The binder, a nanobody, covered a mostly helical surface of a phage tail tape measure protein from Enterobacteriaceae, where charged and polar side chains surrounded a few hydrophobic ones.

Target sequence: NQRSMEENAQLLLGTKASFQLSNDDVSHVGDVLSATMNKSAADFQGLSDALTYLGPVARTAGVSLEQAAAMTGVLHDNNIRGSMAGTGSSAVVTRLQAPTGKAWDALKELGVKTSDSKGNTRPVFTILKEMQASFEKNRLGTAQQAEYMKTIFGEEASSAAAVLMTAASTGKLDKLTAAFKASDGKTAELVNIMQDNLGGDFKEFQ

Starting nanobody: QVQLVESGGGLVQVGGSLRLSCVVSGSIFSISIVGWYRQAPGKRREMVADIFILGSAYYAGSVKGRFTISRDNAKKTSYLQMNNVKPEDTGVYYCRLEGGGDYWGQGTQVTVSS

Here is the predicted structure of the unmutated complex.
């Protein structure tokens, strides 16, 4: 990767700020960003563009840095890149955090709750898994599923939502998130695990 | 080649009842959200009721408790049962399908008279 020290510092510090992390976490932020760029189709510019949109939304929705990185990498591997990855993933998060109108009605019909009994927002990956499970339980055809996706996430974000829903349901997002959480000082080992389990799988689907 | 044909409109007295039907040609009915909308002269078209793919129904506040939307997938038909109608219910009623596309019928006139 050819990158100026200034550009690297700006991405690192901006990402740290967006997720309200401490100065003690800076090395970990760097490790997570590096692993994302090394194991996915995301390059520096694509990751920077995506996190510009996703970072601020992720913080308010309880989406961790590691989860945001997993979402970004998965989207890039499916040719949803840069700012499109950012706006698409941001829309998925915001639409599930506070659905209104037909989106709320559709989620209610599927039996998928976006908040718990105390009013807290439920985890985005969990909501996505439950949506997929509801599609299967209700034996919805692919056209019916597409209509729910369009209704809940909107036309522009439905492609990103479908990619993320598949990755959540197969366990790929959780596995990558866990690997990133354990990444301090282990970037090379983590990169190998991602290539075997996540990067390879996405390349096969291409 | 999707066609939506509304019927059942006409003149009805205040407090009366009327049942509208929307018959759809084509298999797209079963994958669609069905809506009923209405438009009074000089006003914007407004939602009256929606019925989702699994049968959940949602209503505009002005008709809640008085109108009932239903669907019969075997007949590819949606019904709007209008009870206790009021003068403000007067307008052209349209059915709408949202599924694979966005489709509208030609409309049927409902006139509420005293």
């Amino acid at each position: 990767n050819q990158r100026s020290m200034e550009e690297n510092a700006q991405l690192l510090l901006g990402t740290k700020a967006s997720f309200q992390l401490s100065n003690d976490d800076v090395s970990h932020v760097g490790d997570v960003l590096s692993a994302t760029m090394n194991k996915s189709a995301a390059d520096f510019q694509g990751l920077s563009d995506a996190l510009t949109y996703l970072g601020p939304v992720a913080r308010t929705a309880g989406v961790s840095l590691e989860q945001a990185a997993a979402m970004t990498g998965v989207l890039h591997d499916n040719n949803i890149r840069g700012s499109m990855a950012g706006t698409g993933s941001s829309a998925v998060v915001t639409r599930l955090q506070a659905p209104t109108g037909k989106a709320w009605d559709a989620l209610k019909e599927l039996g998928v709750k976006t908040s718990d009994s105390k009013g807290n927002t439920r985890p985005v990956f969990t909501i996505l898994k439950e949506m997929q499970a509801s599609f299967e339980k209700n034996r919805l055809g692919t056209a019916q599923q597409a209509e729910y996706m369009k209704t809940i996430f909107g036309e522009e974000a439905s492609s990103a939502a479908a990619v993320l829903m598949t990755a959540a349901s197969t366990g790929k997002l959780d596995k990558l998130t866990a690997a990133f959480k354990a990444s301090d000082g282990k970037t090379a080992e983590l990169v190998n695990i991602m290539q075997d389990n996540l990067g390879g799988d996405f390349k096969e689907f291409q | 080649q999707v066609q939506l044909v509304e019927s059942g409109g006409g003149l009805v007295q205040v407090g009366g009842s009327l049942r509208l039907s929307c018959v759809v040609s084509g298999s797209i009915f079963s994958i669609s959200i069905v809506g009923w909308y209405r438009q009074a002269p000089g006003k914007r078209r407004e939602m009256v009721a929606d019925i989702f793919i699994l049968g959940s129904a949602y209503y505009a506040g002005s008709v809640k408790g008085r109108f009932t939307i239903s669907r019969d997938n075997a007949k590819k038909t949606s019904y709007l049962q209008m009870n206790n109608v009021k003068p403000e219910d007067t307008g052209v009623y349209y059915c709408r399908l949202e599924g694979g596309g966005d489709y509208w019928g030609q409309g049927t006139q409902v006139t509420v008279s005293s």

On the target, one helical stretch supplied K102, D105, A106 and E109, and another ran from A143 to T151, with N138 and L140 nearby. Numbering is sequential along each chain, with no antibody scheme. All structures and binding effects were computed, and none was tested experimentally. Each design made replacements in the template, the best nanobody up to that point.

## Design 1: E98R

E98R was, in summary, a predicted setback. In CDR3, E98 had formed a salt bridge with target K102, whereas the variant could not be placed reliably. A long, positive side chain near that lysine probably caused repulsion or crowding.

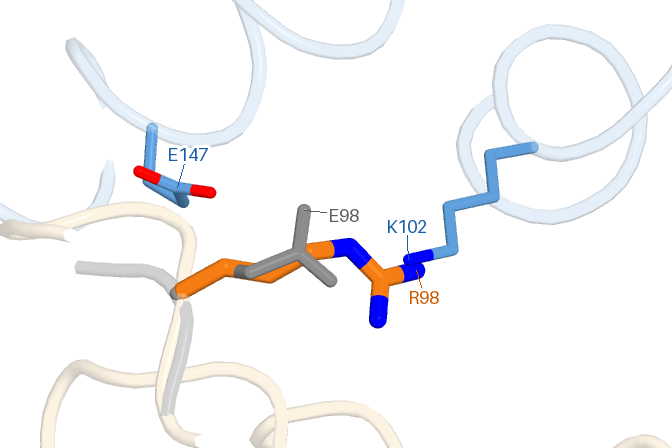
E98R overlaid on the earlier pose, with the old side chain gray, the new one orange, and target K102 and E147 blue. In every panel, a dashed line is a polar contact in that particular model; only those that persist from model to model count as bonds in the text.

## Design 2: I31S

Introduced into CDR1, I31S greatly improved predicted binding and entered the template. Serine rested against target A143 and Q144 just as isoleucine had, so the contacts did not explain the gain. A small polar residue may have suited that spot better.

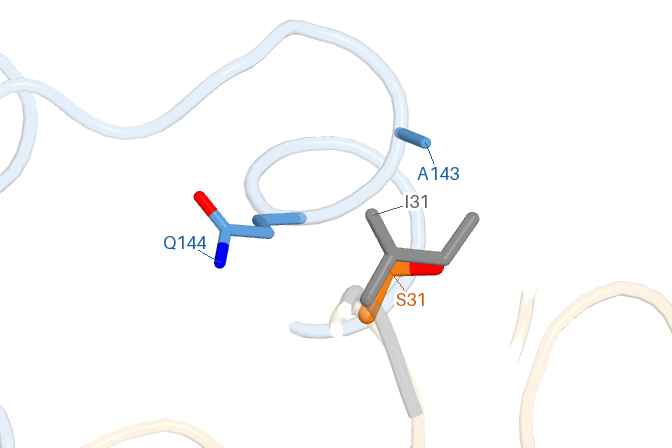
I31S beside target A143 and Q144.

## Design 3: I53F

Against the template, I53F lost heavily on predicted binding. I53 in CDR2 had nestled against target Q144, E147 and Y148. With phenylalanine, no dependable complex emerged, suggesting that the ring did not fit there.

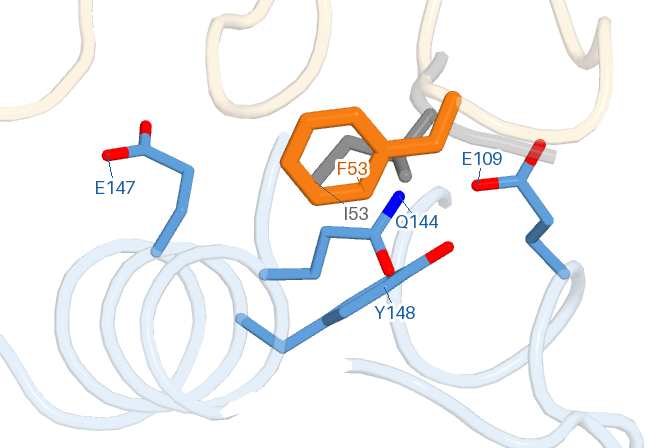
I53F with target E109, Q144, E147 and Y148.

## Design 4: I33F, Y58H, G99S

Predicted binding by the I33F, Y58H, G99S variant surpassed that of the template, and all three were kept. In CDR1, I33 had touched only target T151; F33 also reached E147 and Y148 and made a backbone hydrogen bond to E147. H58 stayed against target D105 but lost the tyrosine's hydrogen bond to its backbone, while S99 grazed target K150 as well as E147. The wider reach of F33 was a plausible cause, though no replacement was tried alone.

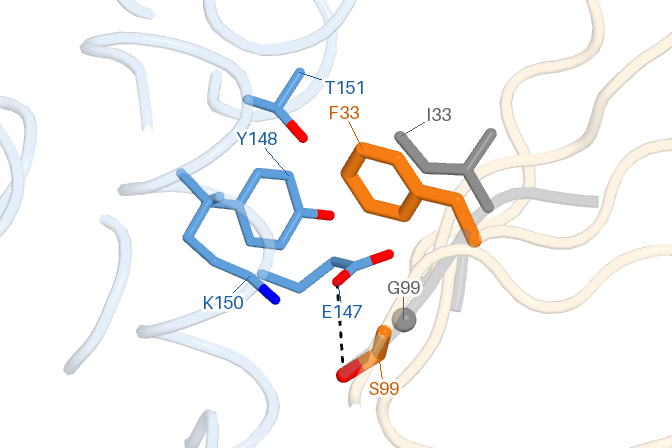
I33F and G99S with target E147, Y148, K150 and T151.

## Design 5: S99T

S99T amounted to a neutral change in predicted binding, so the template kept serine. Threonine hydrogen-bonded to target E147, which serine had only brushed, but the added bond brought no evident benefit.

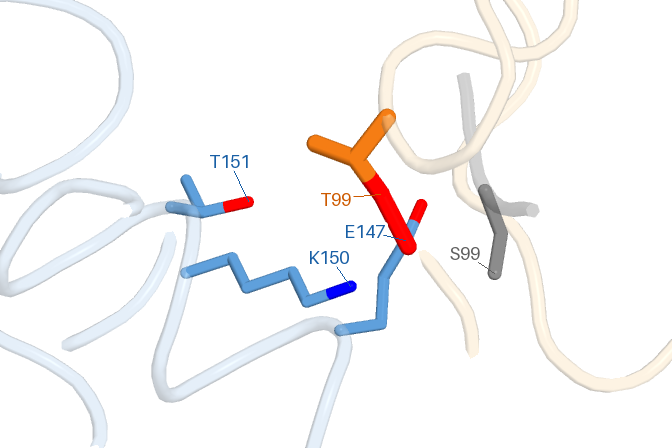
S99T near target E147, K150 and T151.

## Design 6: S30R, D50N, S56M

Introduced together, S30R, D50N and S56M were a large setback for modelled binding. R30 retained the backbone hydrogen bond to target Q144, but N50 gave up the salt bridge to K102. M56 lay against target K108 and E109, keeping the backbone bond to E109 without serine's side-chain bond. Binder F33 also lost its bond to E147. These polar losses may have added up.

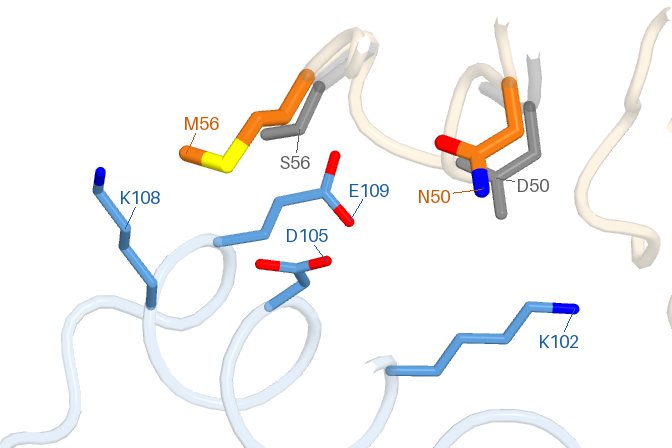
S56M and D50N with target K102, D105, K108 and E109.

## Design 7: L54P

L54P was predicted to lose badly to the template. L54 had contacted target E109 and N138 and made a backbone hydrogen bond to E109; the variant had no trustworthy placement. Proline lacks an amide hydrogen, so it may have broken that bond and distorted CDR2.

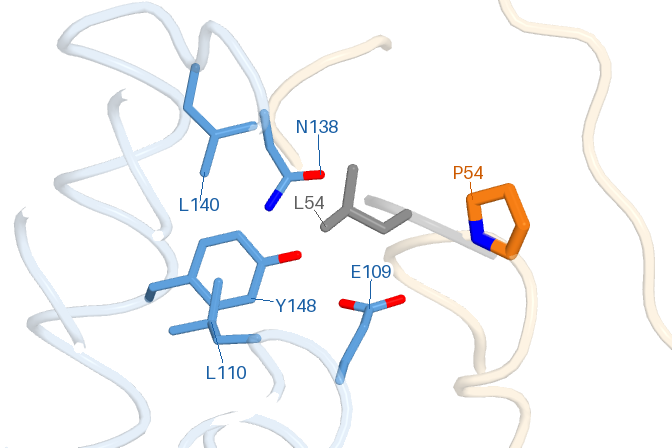
L54P overlaid on the earlier pose, near target E109, N138 and L140.

## Design 8: S31R, D50N, F52N

Computed binding by the S31R, D50N, F52N variant trailed the template's by a wide margin, and its placement was uncertain. S31 had touched target A143 and Q144, D50 had paired with K102, and F52 had covered K102, D105, A106 and E109. Added bulk, lost charge or the missing ring could each have contributed.

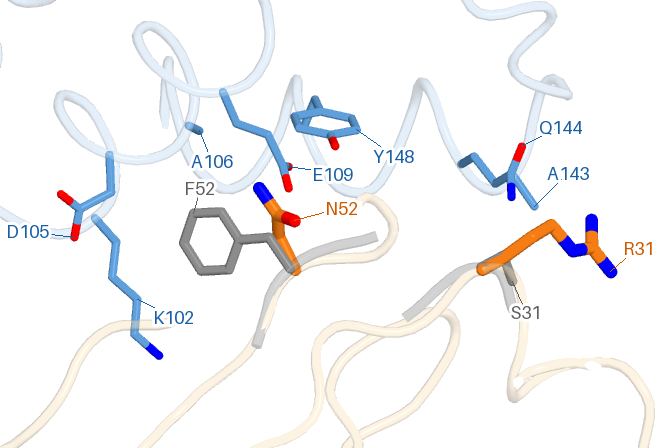
F52N and S31R overlaid on the earlier pose, near target D105, E109, A143 and Q144.

## Design 9: F33V

The prediction for F33V was a large setback. F33 had spanned target E147, Y148 and T151, with a backbone bond to E147, whereas valine merely skimmed K102. A new contact between binder L54 and target Y148 did not compensate. Valine was probably too short to replace the ring.

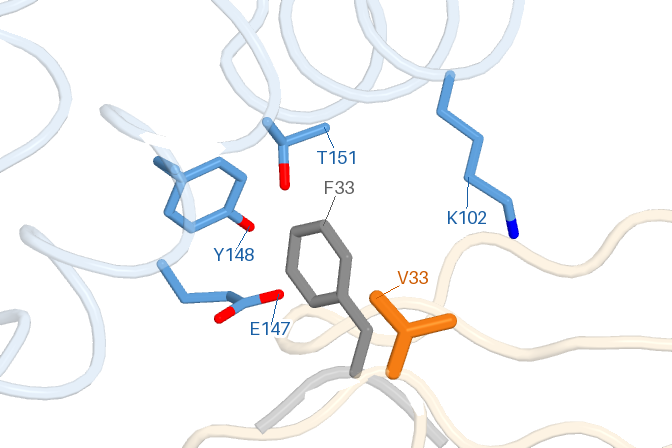
F33V with target K102, E147, Y148 and T151.

## Design 10: F52I, L54I, S56R

Placed in CDR2, F52I, L54I and S56R sharply weakened expected binding. All three original residues had touched target E109, and no convincing complex was found without them. Although arginine could in principle pair with glutamate, the loop's fit was presumably disrupted, by which replacement was unclear.

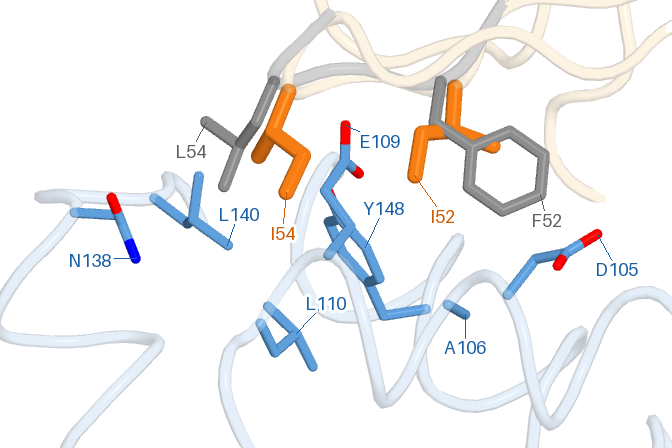
F52I and L54I overlaid on the earlier pose, near target D105, A106, E109 and N138.

## Design 11: L54N

Against the template, L54N lost by far on predicted binding. Leucine's contacts with target E109 and N138 gave way to an unresolved placement. Asparagine is similar in size and retains the backbone amide hydrogen, so leucine's hydrophobic character appeared to matter in its own right.

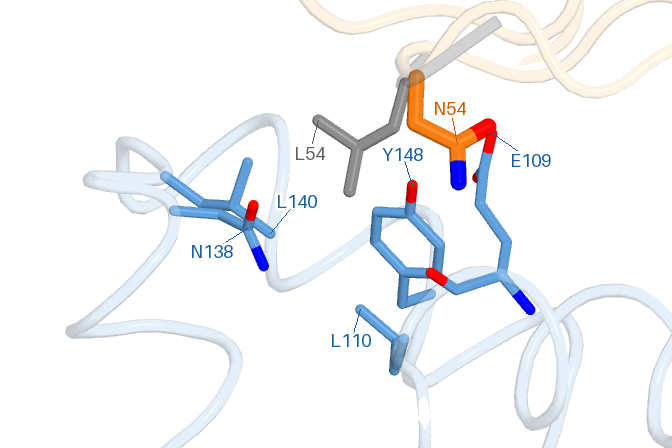
L54N overlaid on the earlier pose, near target E109, L110, N138 and L140.

## Design 12: L54Y, S56N, E98Y

Modelled binding by the L54Y, S56N, E98Y variant fell far behind the template's. Y54 and N56 preserved the hydrogen bonds to target E109, but Y54 no longer reached N138, and Y98 leaned on E147 instead of pairing with K102. Binder F52 and H58 gained contacts, while CDR1 lost its backbone bonds to target Q144 and E147 and its contact with A143. The bulkier residues may have shifted the nanobody.

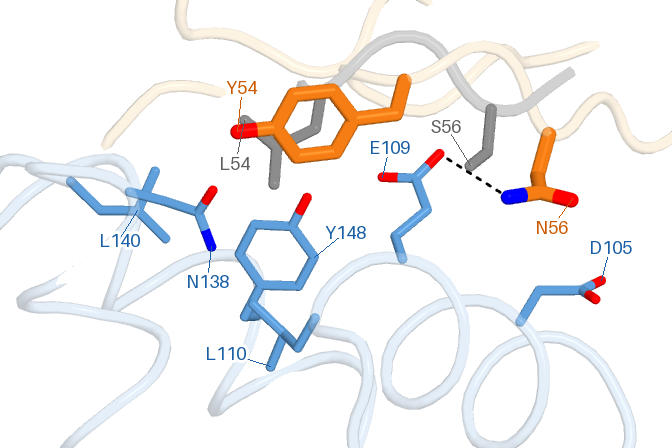
L54Y and S56N with target D105, E109 and N138.

## Design 13: F52V

In short, F52V was a severe predicted setback. The ring had lain across target K102, D105, A106 and E109, and the valine variant found no reliable position. A small branched residue probably could not cover the alanine and the carbon stems of its charged neighbours.

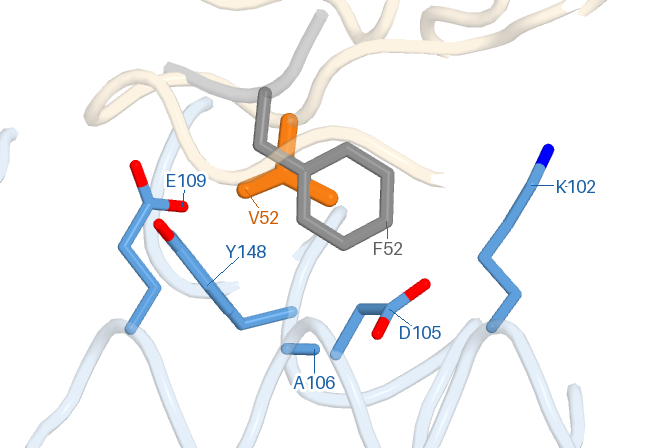
F52V with target K102, D105, A106 and E109.

## Design 14: E98G

Introduced into this binder, E98G improved predicted binding and was carried forward. E98 had paired with target K102 but also sat near the like-charged E147. Glycine hardly touched E147, while binder S99 gained hydrogen bonds to E147 and T151, and F33 reached A106. Relief of repulsion or crowding seemingly outweighed the lost salt bridge.

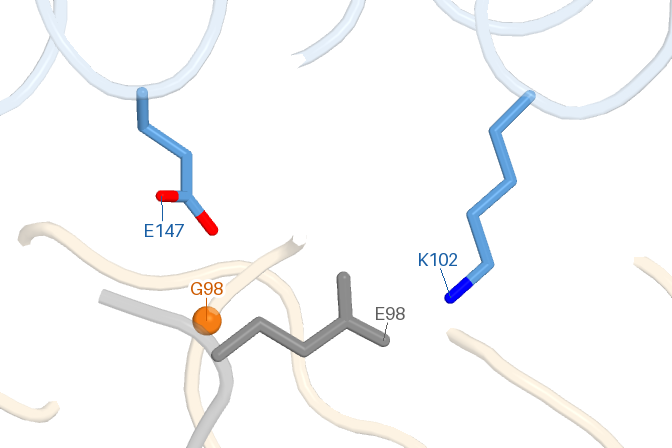
E98G with target K102 and E147.

## Design 15: S56G

Compared with the template, S56G lost on predicted binding. Glycine kept the backbone hydrogen bond to target E109 but gave up serine's side-chain bond and packing, and binder F33 drew away from A106. The hydroxyl likely helped to secure CDR2.

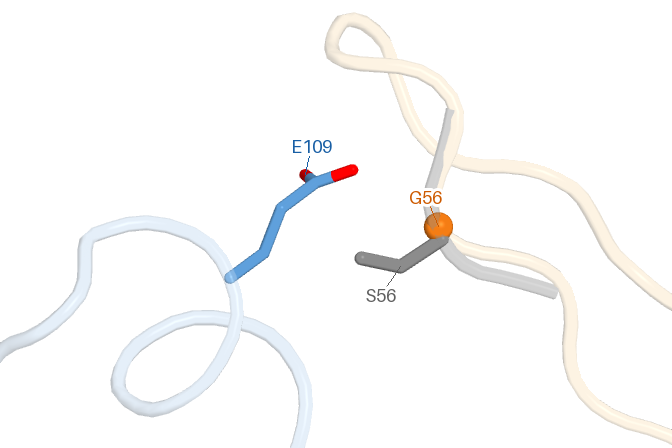
S56G beside target E109.

## What the target wanted

The best design carried I31S, I33F, Y58H, E98G and G99S, and was predicted to bind far better than the starting nanobody, with a confidently modelled interface.

Final sequence: QVQLVESGGGLVQVGGSLRLSCVVSGSIFSSSFVGWYRQAPGKRREMVADIFILGSAHYAGSVKGRFTISRDNAKKTSYLQMNNVKPEDTGVYYCRLGSGGDYWGQGTQVTVSS

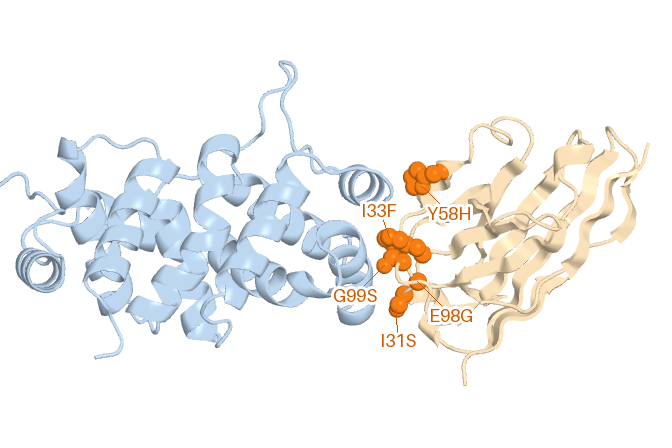
The final complex, with the target pale blue, the binder pale orange and side chains that differ from the start as orange spheres.

The predictions favored phenylalanine at binder positions 33 and 52, lying across the target helices, with aliphatic I53 and L54 alongside. Target E109 was held by backbone hydrogen bonds from binder residues 54 to 56 and by the S56 hydroxyl. Small residues were preferred at 31, beside target A143 and Q144, and at 98, beside E147. In the final model, binder S99 bonded to target E147 and T151, and binder D102 paired with K150.

The predictions argued against shrinking either phenylalanine to valine, putting a ring at 53, using proline or a polar residue at 54, stripping the side chain from 56, or placing arginine at 98 near target K102.